The target is a thioredoxin-dependent peroxiredoxin.

Target sequence: MKLSDLRGQKVVLYFYPKDDTPGCTKEACSFRDSFAEFGRRGIKVLGVSLDDERSHRKFADKYKLPFTLLADTDHAVAEAYGVYGEKQFMGKKYMGVSRKTFLIDEQGKIKKVFDKVNVEEHADEVLKAF

Starting nanobody, numbered sequentially along the chain: QVQLQESGGGLVQAGGSLRLSCAASGNTSSINTMGWYRQAPGKEREFVAGIVRDRTNYADSVKGRFTISRDNAKNTVYLQMNSLKPEDTAVYYCAAFSLLALRTYWGQGTQVTVSS

Folding the sequences together gives this model.
Amino acid sequence: MKLSDLRGQKVVLYFYPKDDTPGCTKEACSFRDSFAEFGRRGIKVLGVSLDDERSHRKFADKYKLPFTLLADTDHAVAEAYGVYGEKQFMGKKYMGVSRKTFLIDEQGKIKKVFDKVNVEEHADEVLKAF
Amino acid sequence: QVQLQESGGGLVQAGGSLRLSCAASGNTSSINTMGWYRQAPGKEREFVAGIVRDRTNYADSVKGRFTISRDNAKNTVYLQMNSLKPEDTAVYYCAAFSLLALRTYWGQGTQVTVSS
Repeated sequence: MKLSDLRGQKVVLYFYPKDDTPGCTKEACSFRDSFAEFGRRGIKVLGVSLDDERSHRKFADKYKLPFTLLADTDHAVAEAYGVYGEKQFMGKKYMGVSRKTFLIDEQGKIKKVFDKVNVEEHADEVLKAF
Repeated sequence: QVQLQESGGGLVQAGGSLRLSCAASGNTSSINTMGWYRQAPGKEREFVAGIVRDRTNYADSVKGRFTISRDNAKNTVYLQMNSLKPEDTAVYYCAAFSLLALRTYWGQGTQVTVSS
């Protein structure tokens, strides 16, 4: 996908912690399964994680993801959107990405933010909110 | 195509306050988020505070002491820095992010020096 394709379009910018993990896969597959409807409504989908391009290609190929995954390997995009921060897993602290989704209108303005995501039904949540 | 101009830096005693301003000009309609970063000598640039729509976020080291705010009519963001510490000494950079350009625009930076 060319970034110029986003001009004048509604955009779903969704952030997720890591490729090929259970929750992130469910979320990506919800967007995949509704992708034709996003297309009919003129809504572009862009996923973002800290994984590199190779990981993204593997993830997209494995689950047949038809939308672009952005490799934010230096966390610049996640930081800019306020979703990069301290996380905890099994008592260990680390820096990571929170699962949040931003709906961006045709003028480039953020219309809505999902701070809590139902990974199984997230595409439906997004479609109802646009 | 986006220019950022910081102002308000300077020398201040520990415990004091400063207010930084950053005015954005040019093609500002392409800007999705704005924020502040800082770089101390010999260290990497680090995130300080950001504003996304009406949401704010802060580095842990500045929470409760710094406040970011925005005047949308002037395309200007502010950083109110209270209870300053010597470890806050750095060059402070205004940053603006554009998704369409997939790019962060940076100001020239303004020096903040906190003496003990």

Every structure and outcome here is a computed prediction, and none has been measured in an assay.

The first step is N32H+M34V, and predicted affinity improves. Both edits lie in the binder's CDR1. N32 rests against target Y81 and hydrogen-bonds to the target backbone at G108. H32 keeps those contacts, adds a hydrogen bond to Y81 and lies against target I104 and G108, probably because its ring offers both polar atoms and a flat face. V34 meets target M1, where M34 had no steady partner. The pose also shifts, so credit is hard to divide. This design becomes the current lead.

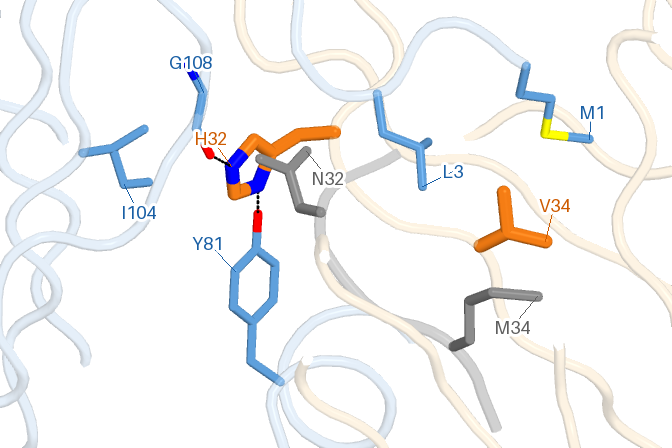
N32H+M34V near target M1, Y81, I104 and G108, with old side chains gray, new ones orange and target residues blue. In every panel, a dashed line is a polar contact in that particular model; the text follows the consensus of the predictions, so the two can differ.

With G50E+L100K, engagement is predicted to be severely impaired. No reliable pose emerges, so explanations rest on the old contacts. In CDR2, G50 grazes target A80, and in CDR3, L100 lies against target L6. Either new charge could be costly beside these nonpolar partners. The current lead stands.

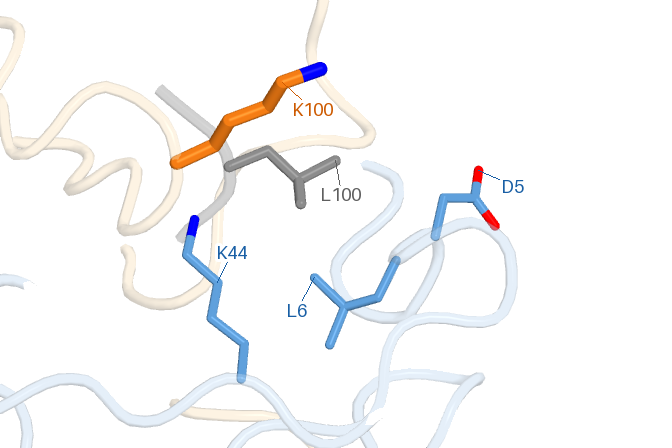
L100K laid onto the earlier pose, near target D5, L6 and K44.

T33D+L99Y gives a far worse predicted binder, again without a dependable pose. Binder T33 sits against target A80 and Y81, and L99 against L13 on a target strand. Aspartate may be hard to bury and tyrosine too bulky, but the two effects cannot be separated. Neither edit is kept.

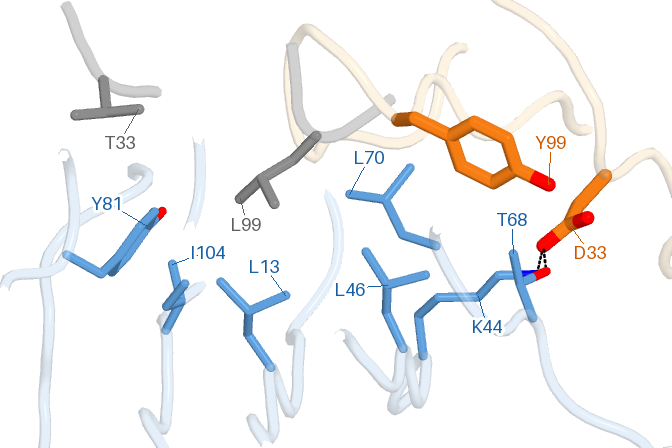
T33D+L99Y near target L13, L46, L70 and Y81.

The next step is R55A+F97L, and predicted affinity falls sharply. A55 gives up the arginine's contact with target I110. In CDR3, F97 spans target L70, V77 and Y81, whereas the smaller leucine no longer reaches L70. An underfilled hydrophobic patch is a plausible cause, and the pair is dropped.

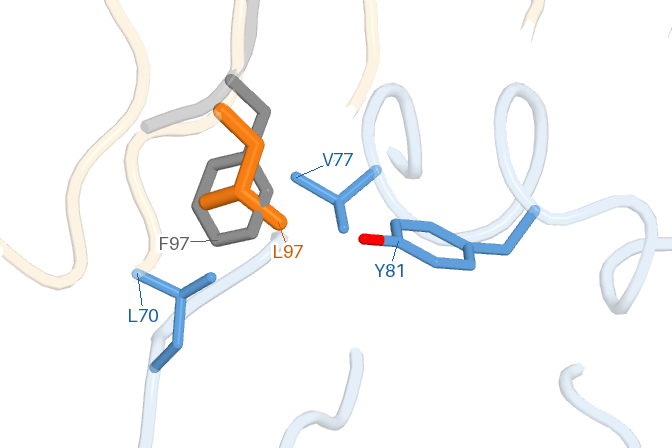
F97L near target L70, V77 and Y81.

If the binder takes on S29N+N57Q, its engagement is expected to be preserved. N29 meets target M1 and R7, where serine only brushed K2 and D5. Q57 trades a hydrogen bond to the target's A80 backbone for contact with Y81, while binder V52 loses target I110. Gains and losses appear to balance, and the current lead stays.

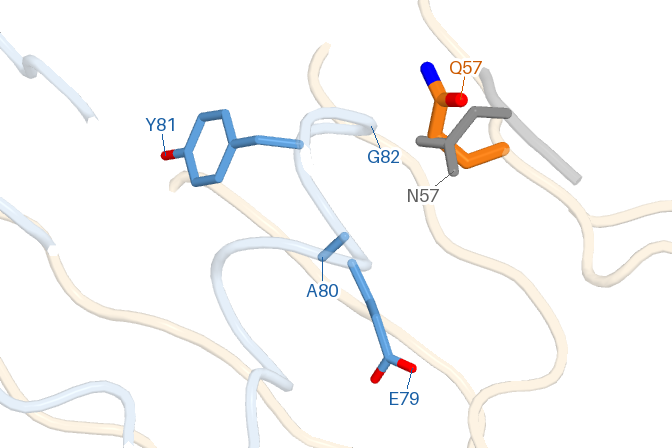
N57Q near target E79, A80, Y81 and G82.

R55G+F97W+L100V brings little change in predicted binding. W97 keeps the phenylalanine's partners and extends to target L13, while V100 only skims target L6 and G55 loses target I110. Since the arginine can go here, the earlier loss with R55A+F97L more likely came from shrinking residue 97, although tryptophan may be compensating. These edits are not carried forward.

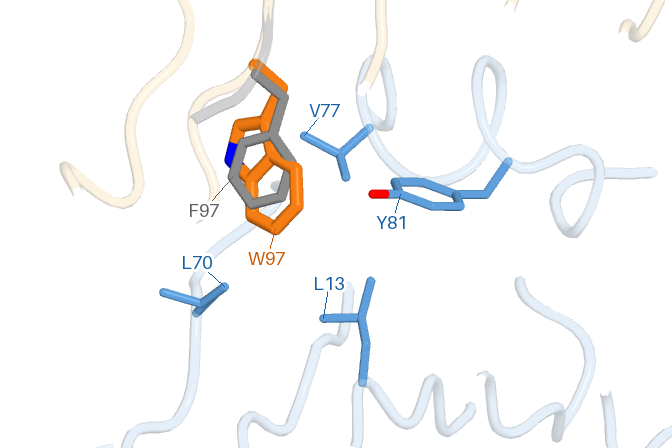
F97W near target L13, L70, V77 and Y81.

Next comes H32Y+N57L, and predicted affinity worsens greatly. Y32 retains only target I104, losing the histidine's hydrogen bonds to Y81 and the G108 backbone. L57 cannot make the asparagine's bond to the target's A80 backbone, and binder F97 loses target Y81. An aromatic ring alone does not seem to replace H32, and both edits are discarded.

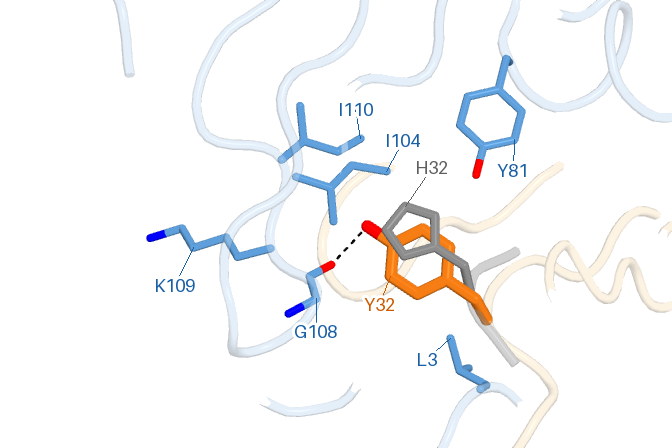
H32Y near target Y81, I104, G108 and I110.

With S29T+I31Y+R53K, engagement is predicted to be impaired. T29 makes only a glancing contact, and Y31 loses the isoleucine's hold on target L3. K53 stays beside target G108 and K109 and adds a backbone hydrogen bond at Q107. However, the pose shifts and binder H32 leaves target Y81 and I104, which may outweigh that bond. The current lead remains.

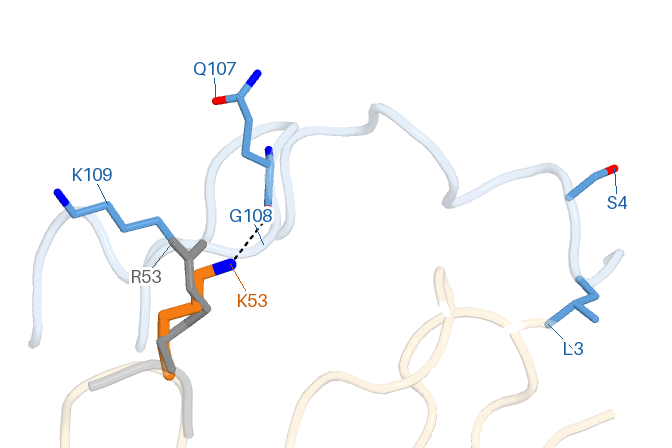
R53K near target Q107, G108 and K109.

T28D+H32Q gives a worse predicted binder. D28 loses a faint contact with target K2. Q32 lies against target G108 and K109 but makes neither of the histidine's hydrogen bonds. The pose moves, and binder F97 slips from target L70 and Y81 toward A76 and A80. Polarity without the ring appears insufficient, and the edits are set aside.

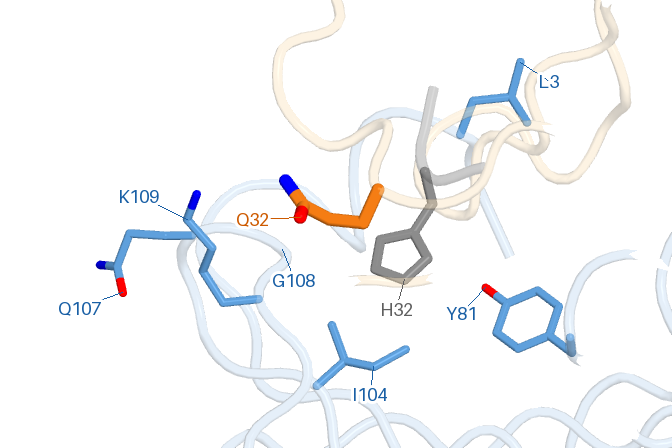
H32Q near target Y81, I104, G108 and K109.

The next step is I31L+R53H, and predicted affinity is maintained. L31 preserves the contact with target L3. H53 moves into the site H32 held, hydrogen-bonding to target Y81 and the G108 backbone and touching I104, while H32 lets go of Y81 and I104. The site seems to accept a histidine from either loop, with no added benefit from supplying both. The current lead is unchanged.

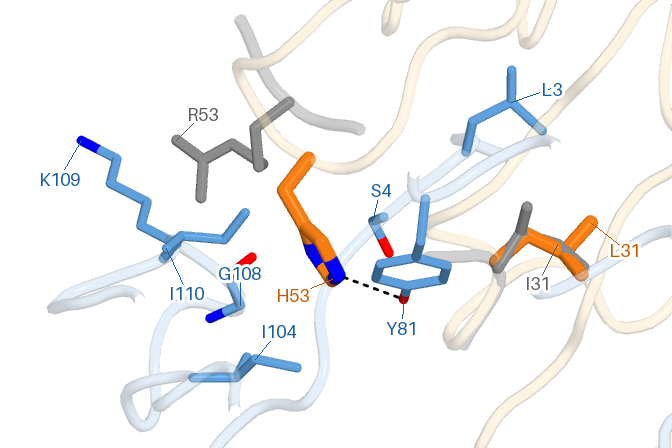
I31L+R53H near target L3, Y81, I104 and G108.

If the binder takes on I31Y+H32M+V34I, its engagement is expected to be badly impaired. In a shifted pose, Y31 leaves target L3, hydrogen-bonds to the backbone at G8 and E106, and lies against I104, Q107 and G108. M32 and I34 have no steady partners, and binder R55 comes near the like charge of target K100. The tyrosine's new bonds apparently cannot repay these losses, and nothing is kept.

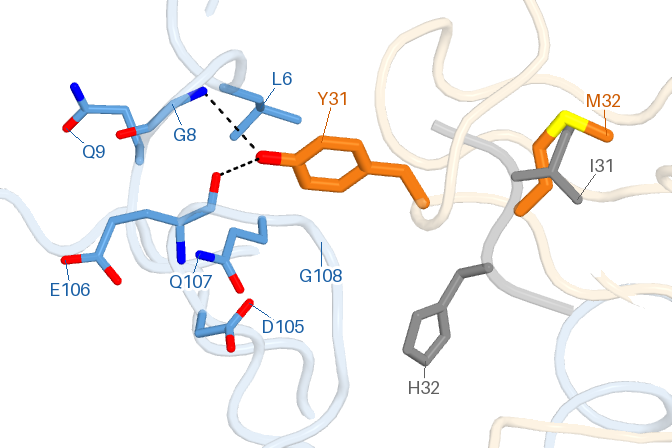
I31Y+H32M, with the old binder laid onto the new pose, near target G8, E106, Q107 and G108.

I31S+N57Q+L99F gives a far worse predicted binder, with no trustworthy pose. N57Q was tolerated earlier, so suspicion falls on shortening binder I31 beside target L3 or enlarging L99 beside target L13. Both aromatic replacements of L99 accompany a lost pose, which suggests a tight site, though neither is tested alone. The current lead holds.

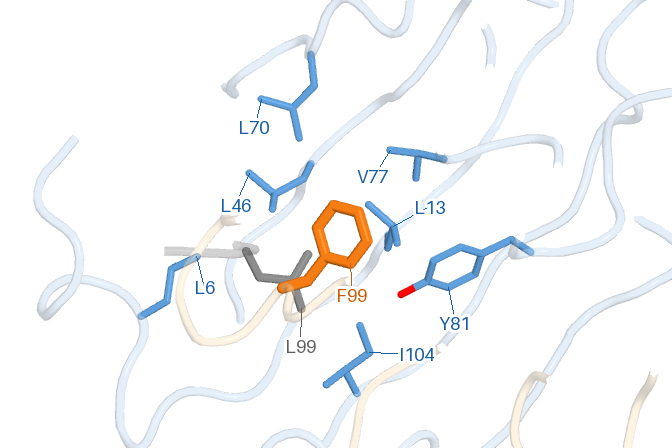
L99F near target L6, L13, L46, L70 and I104.

Next is S30G+T104L, and predicted affinity improves. In CDR3, T104 barely reaches V77 on the target helix, whereas leucine settles against it, a natural pairing of nonpolar side chains. Binder residue 30 has no steady contact before or after, so the contacts cannot explain any part glycine plays. Both edits enter the current lead.

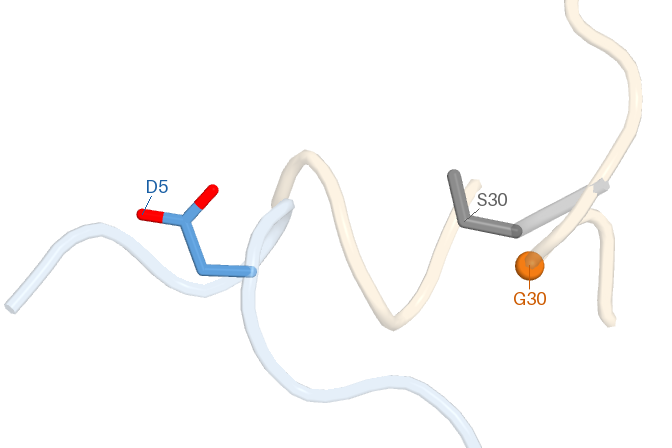
S30G near target D5.

With T33A+R53G+L102I, engagement is predicted to be enhanced. A33 keeps target Y81 while giving up A80. G53 sheds the arginine's contacts with the target loop from Q107 to K109, and binder H32 gains target I110, perhaps because it has more room. In CDR3, L102 touches only target L46, whereas I102 also reaches K44, T68 and L70. No edit is isolated, and all three join the current lead.

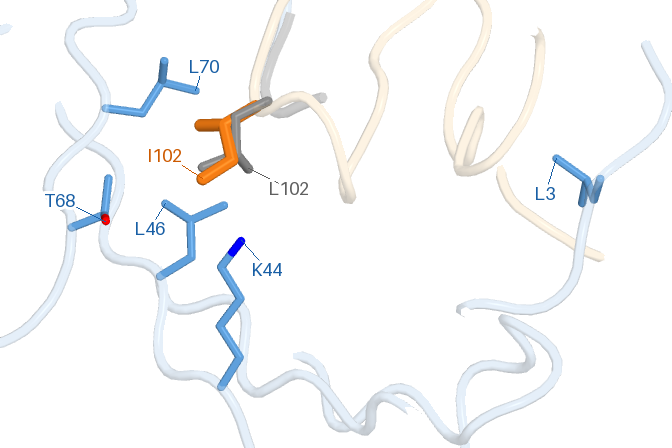
L102I near target K44, L46, T68 and L70.

V34M+I102L leaves predicted binding about the same. Both edits restore starting residues. M34 loses target M1, which binder S29 picks up, and L102 keeps target L46 and T68 but loses K44 and L70. New hydrogen bonds to target S4 may compensate. The result hints that the earlier gains owe more to the edits accompanying M34V and L102I. The current lead keeps V34 and I102.

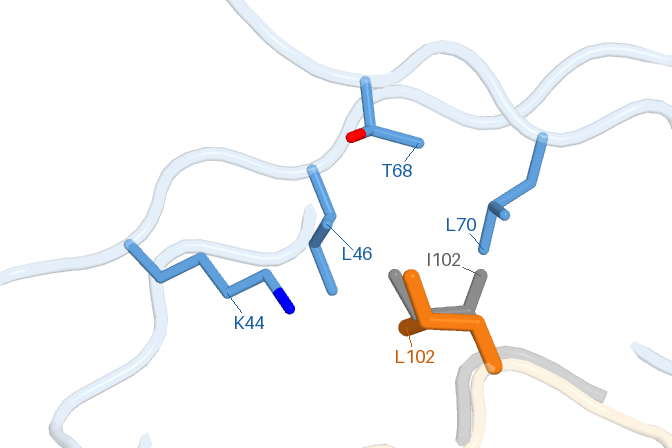
I102L near target K44, L46, T68 and L70.

The next step is H32I+A33L+V52W, and predicted affinity worsens. I32 touches only target L6, abandoning the histidine's network. L33 adds target V77 and A80, and W52 adds target F102 and a hydrogen bond to the A80 backbone. Yet binder F97 loses target Y81, and L99 loses target L13 and I104. Extra bulk seems a poor exchange for these central contacts, so the edits are dropped.

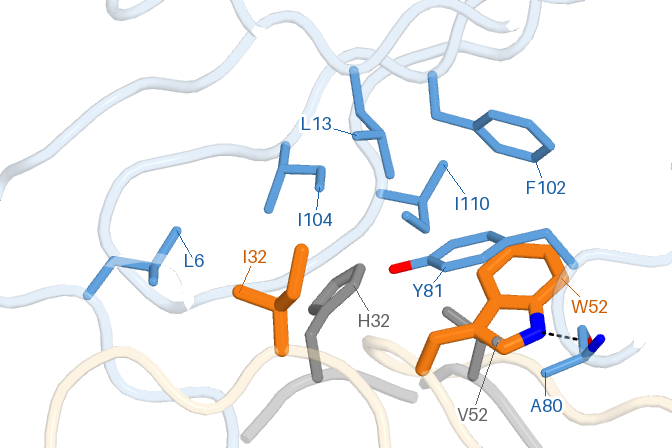
H32I+V52W near target L6, A80, Y81, F102 and I110.

If the binder takes on G30Y+G50M+F97L, its engagement is expected to be greatly impaired. Y30 reaches target R7, G8 and G108, and M50 presses against target A80, but the pose shifts. L97 again misses target L70, while binder A33, Y37 and V52 lose target Y81, A76 and I110, respectively. Filling the glycine positions may displace the binder, or the smaller residue 97 may be responsible. The current lead stays.

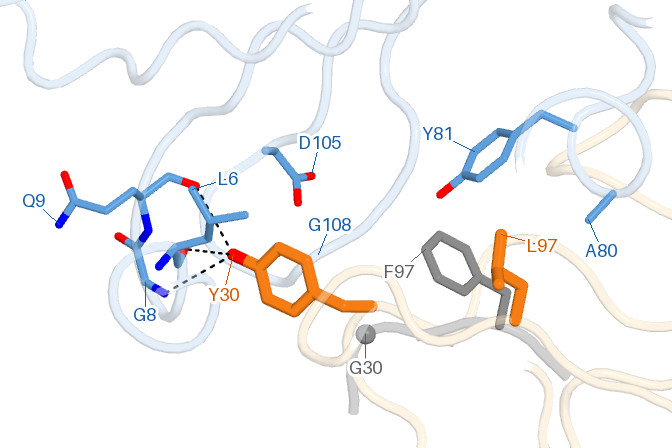
G30Y+F97L, with the old binder laid onto the new pose, near target G8, A80, Y81 and G108.

V52H+L100I+I102F brings no clear change in predicted binding. H52 keeps target Y81 and I110, adds target F102 and bonds to the A80 backbone, while binder N57 moves its bond to target E79. I100 keeps target L6 and adds R7. The phenylalanine at binder position 102 trades target K44 for V48. These positions appear accommodating, but the edits are not retained.

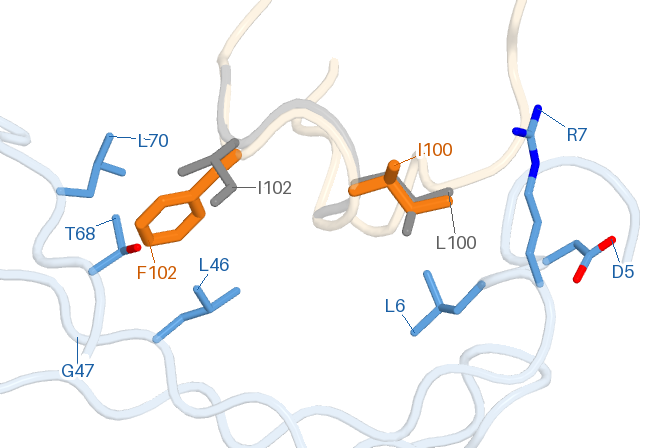
L100I+I102F near target L6, R7, L46, T68 and L70.

The best design overall carries S30G+N32H+T33A+M34V+R53G+L102I+T104L. It is predicted to bind far better than the starting nanobody, with a confidently modelled interface.

Final sequence: QVQLQESGGGLVQAGGSLRLSCAASGNTSGIHAVGWYRQAPGKEREFVAGIVGDRTNYADSVKGRFTISRDNAKNTVYLQMNSLKPEDTAVYYCAAFSLLAIRLYWGQGTQVTVSS

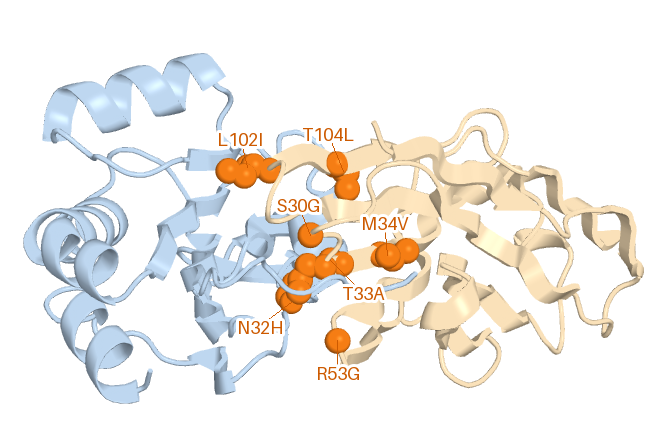
The final complex, with the target pale blue, the binder pale orange and side chains that differ from the start as orange spheres.

The predictions favor a binder that surrounds target Y81 and covers the hydrophobic surface beside it. Histidine at binder position 32 supplies a compact ring that hydrogen-bonds to target Y81 and the G108 backbone while touching I104 and I110. Every variant that replaces it in the current lead fares worse, although always alongside other edits.

CDR3 supplies the main nonpolar contacts. The predictions favor an aromatic residue at 97 against target L70, V77 and Y81, leucine at 99 against target L6, L13 and I104, and leucine at 104 against target V77. Position 100 accepts leucine, isoleucine or valine beside target L6, and position 102 accepts leucine, isoleucine or phenylalanine beside target L46. Around this core, the favored choices are an aliphatic residue at 31, alanine at 33, glycine at 30, 50 and 53, and an amide at 57, with framework Y37 and F47 resting on the target helix.

The changes to avoid, judging from combined edits, are charges at binder positions 33, 50 and 100, aromatic bulk at 31 and 99, leucine at 97, and a long side chain at 50. New peripheral contacts bring no predicted benefit when they come at the cost of the binder's hold on target Y81.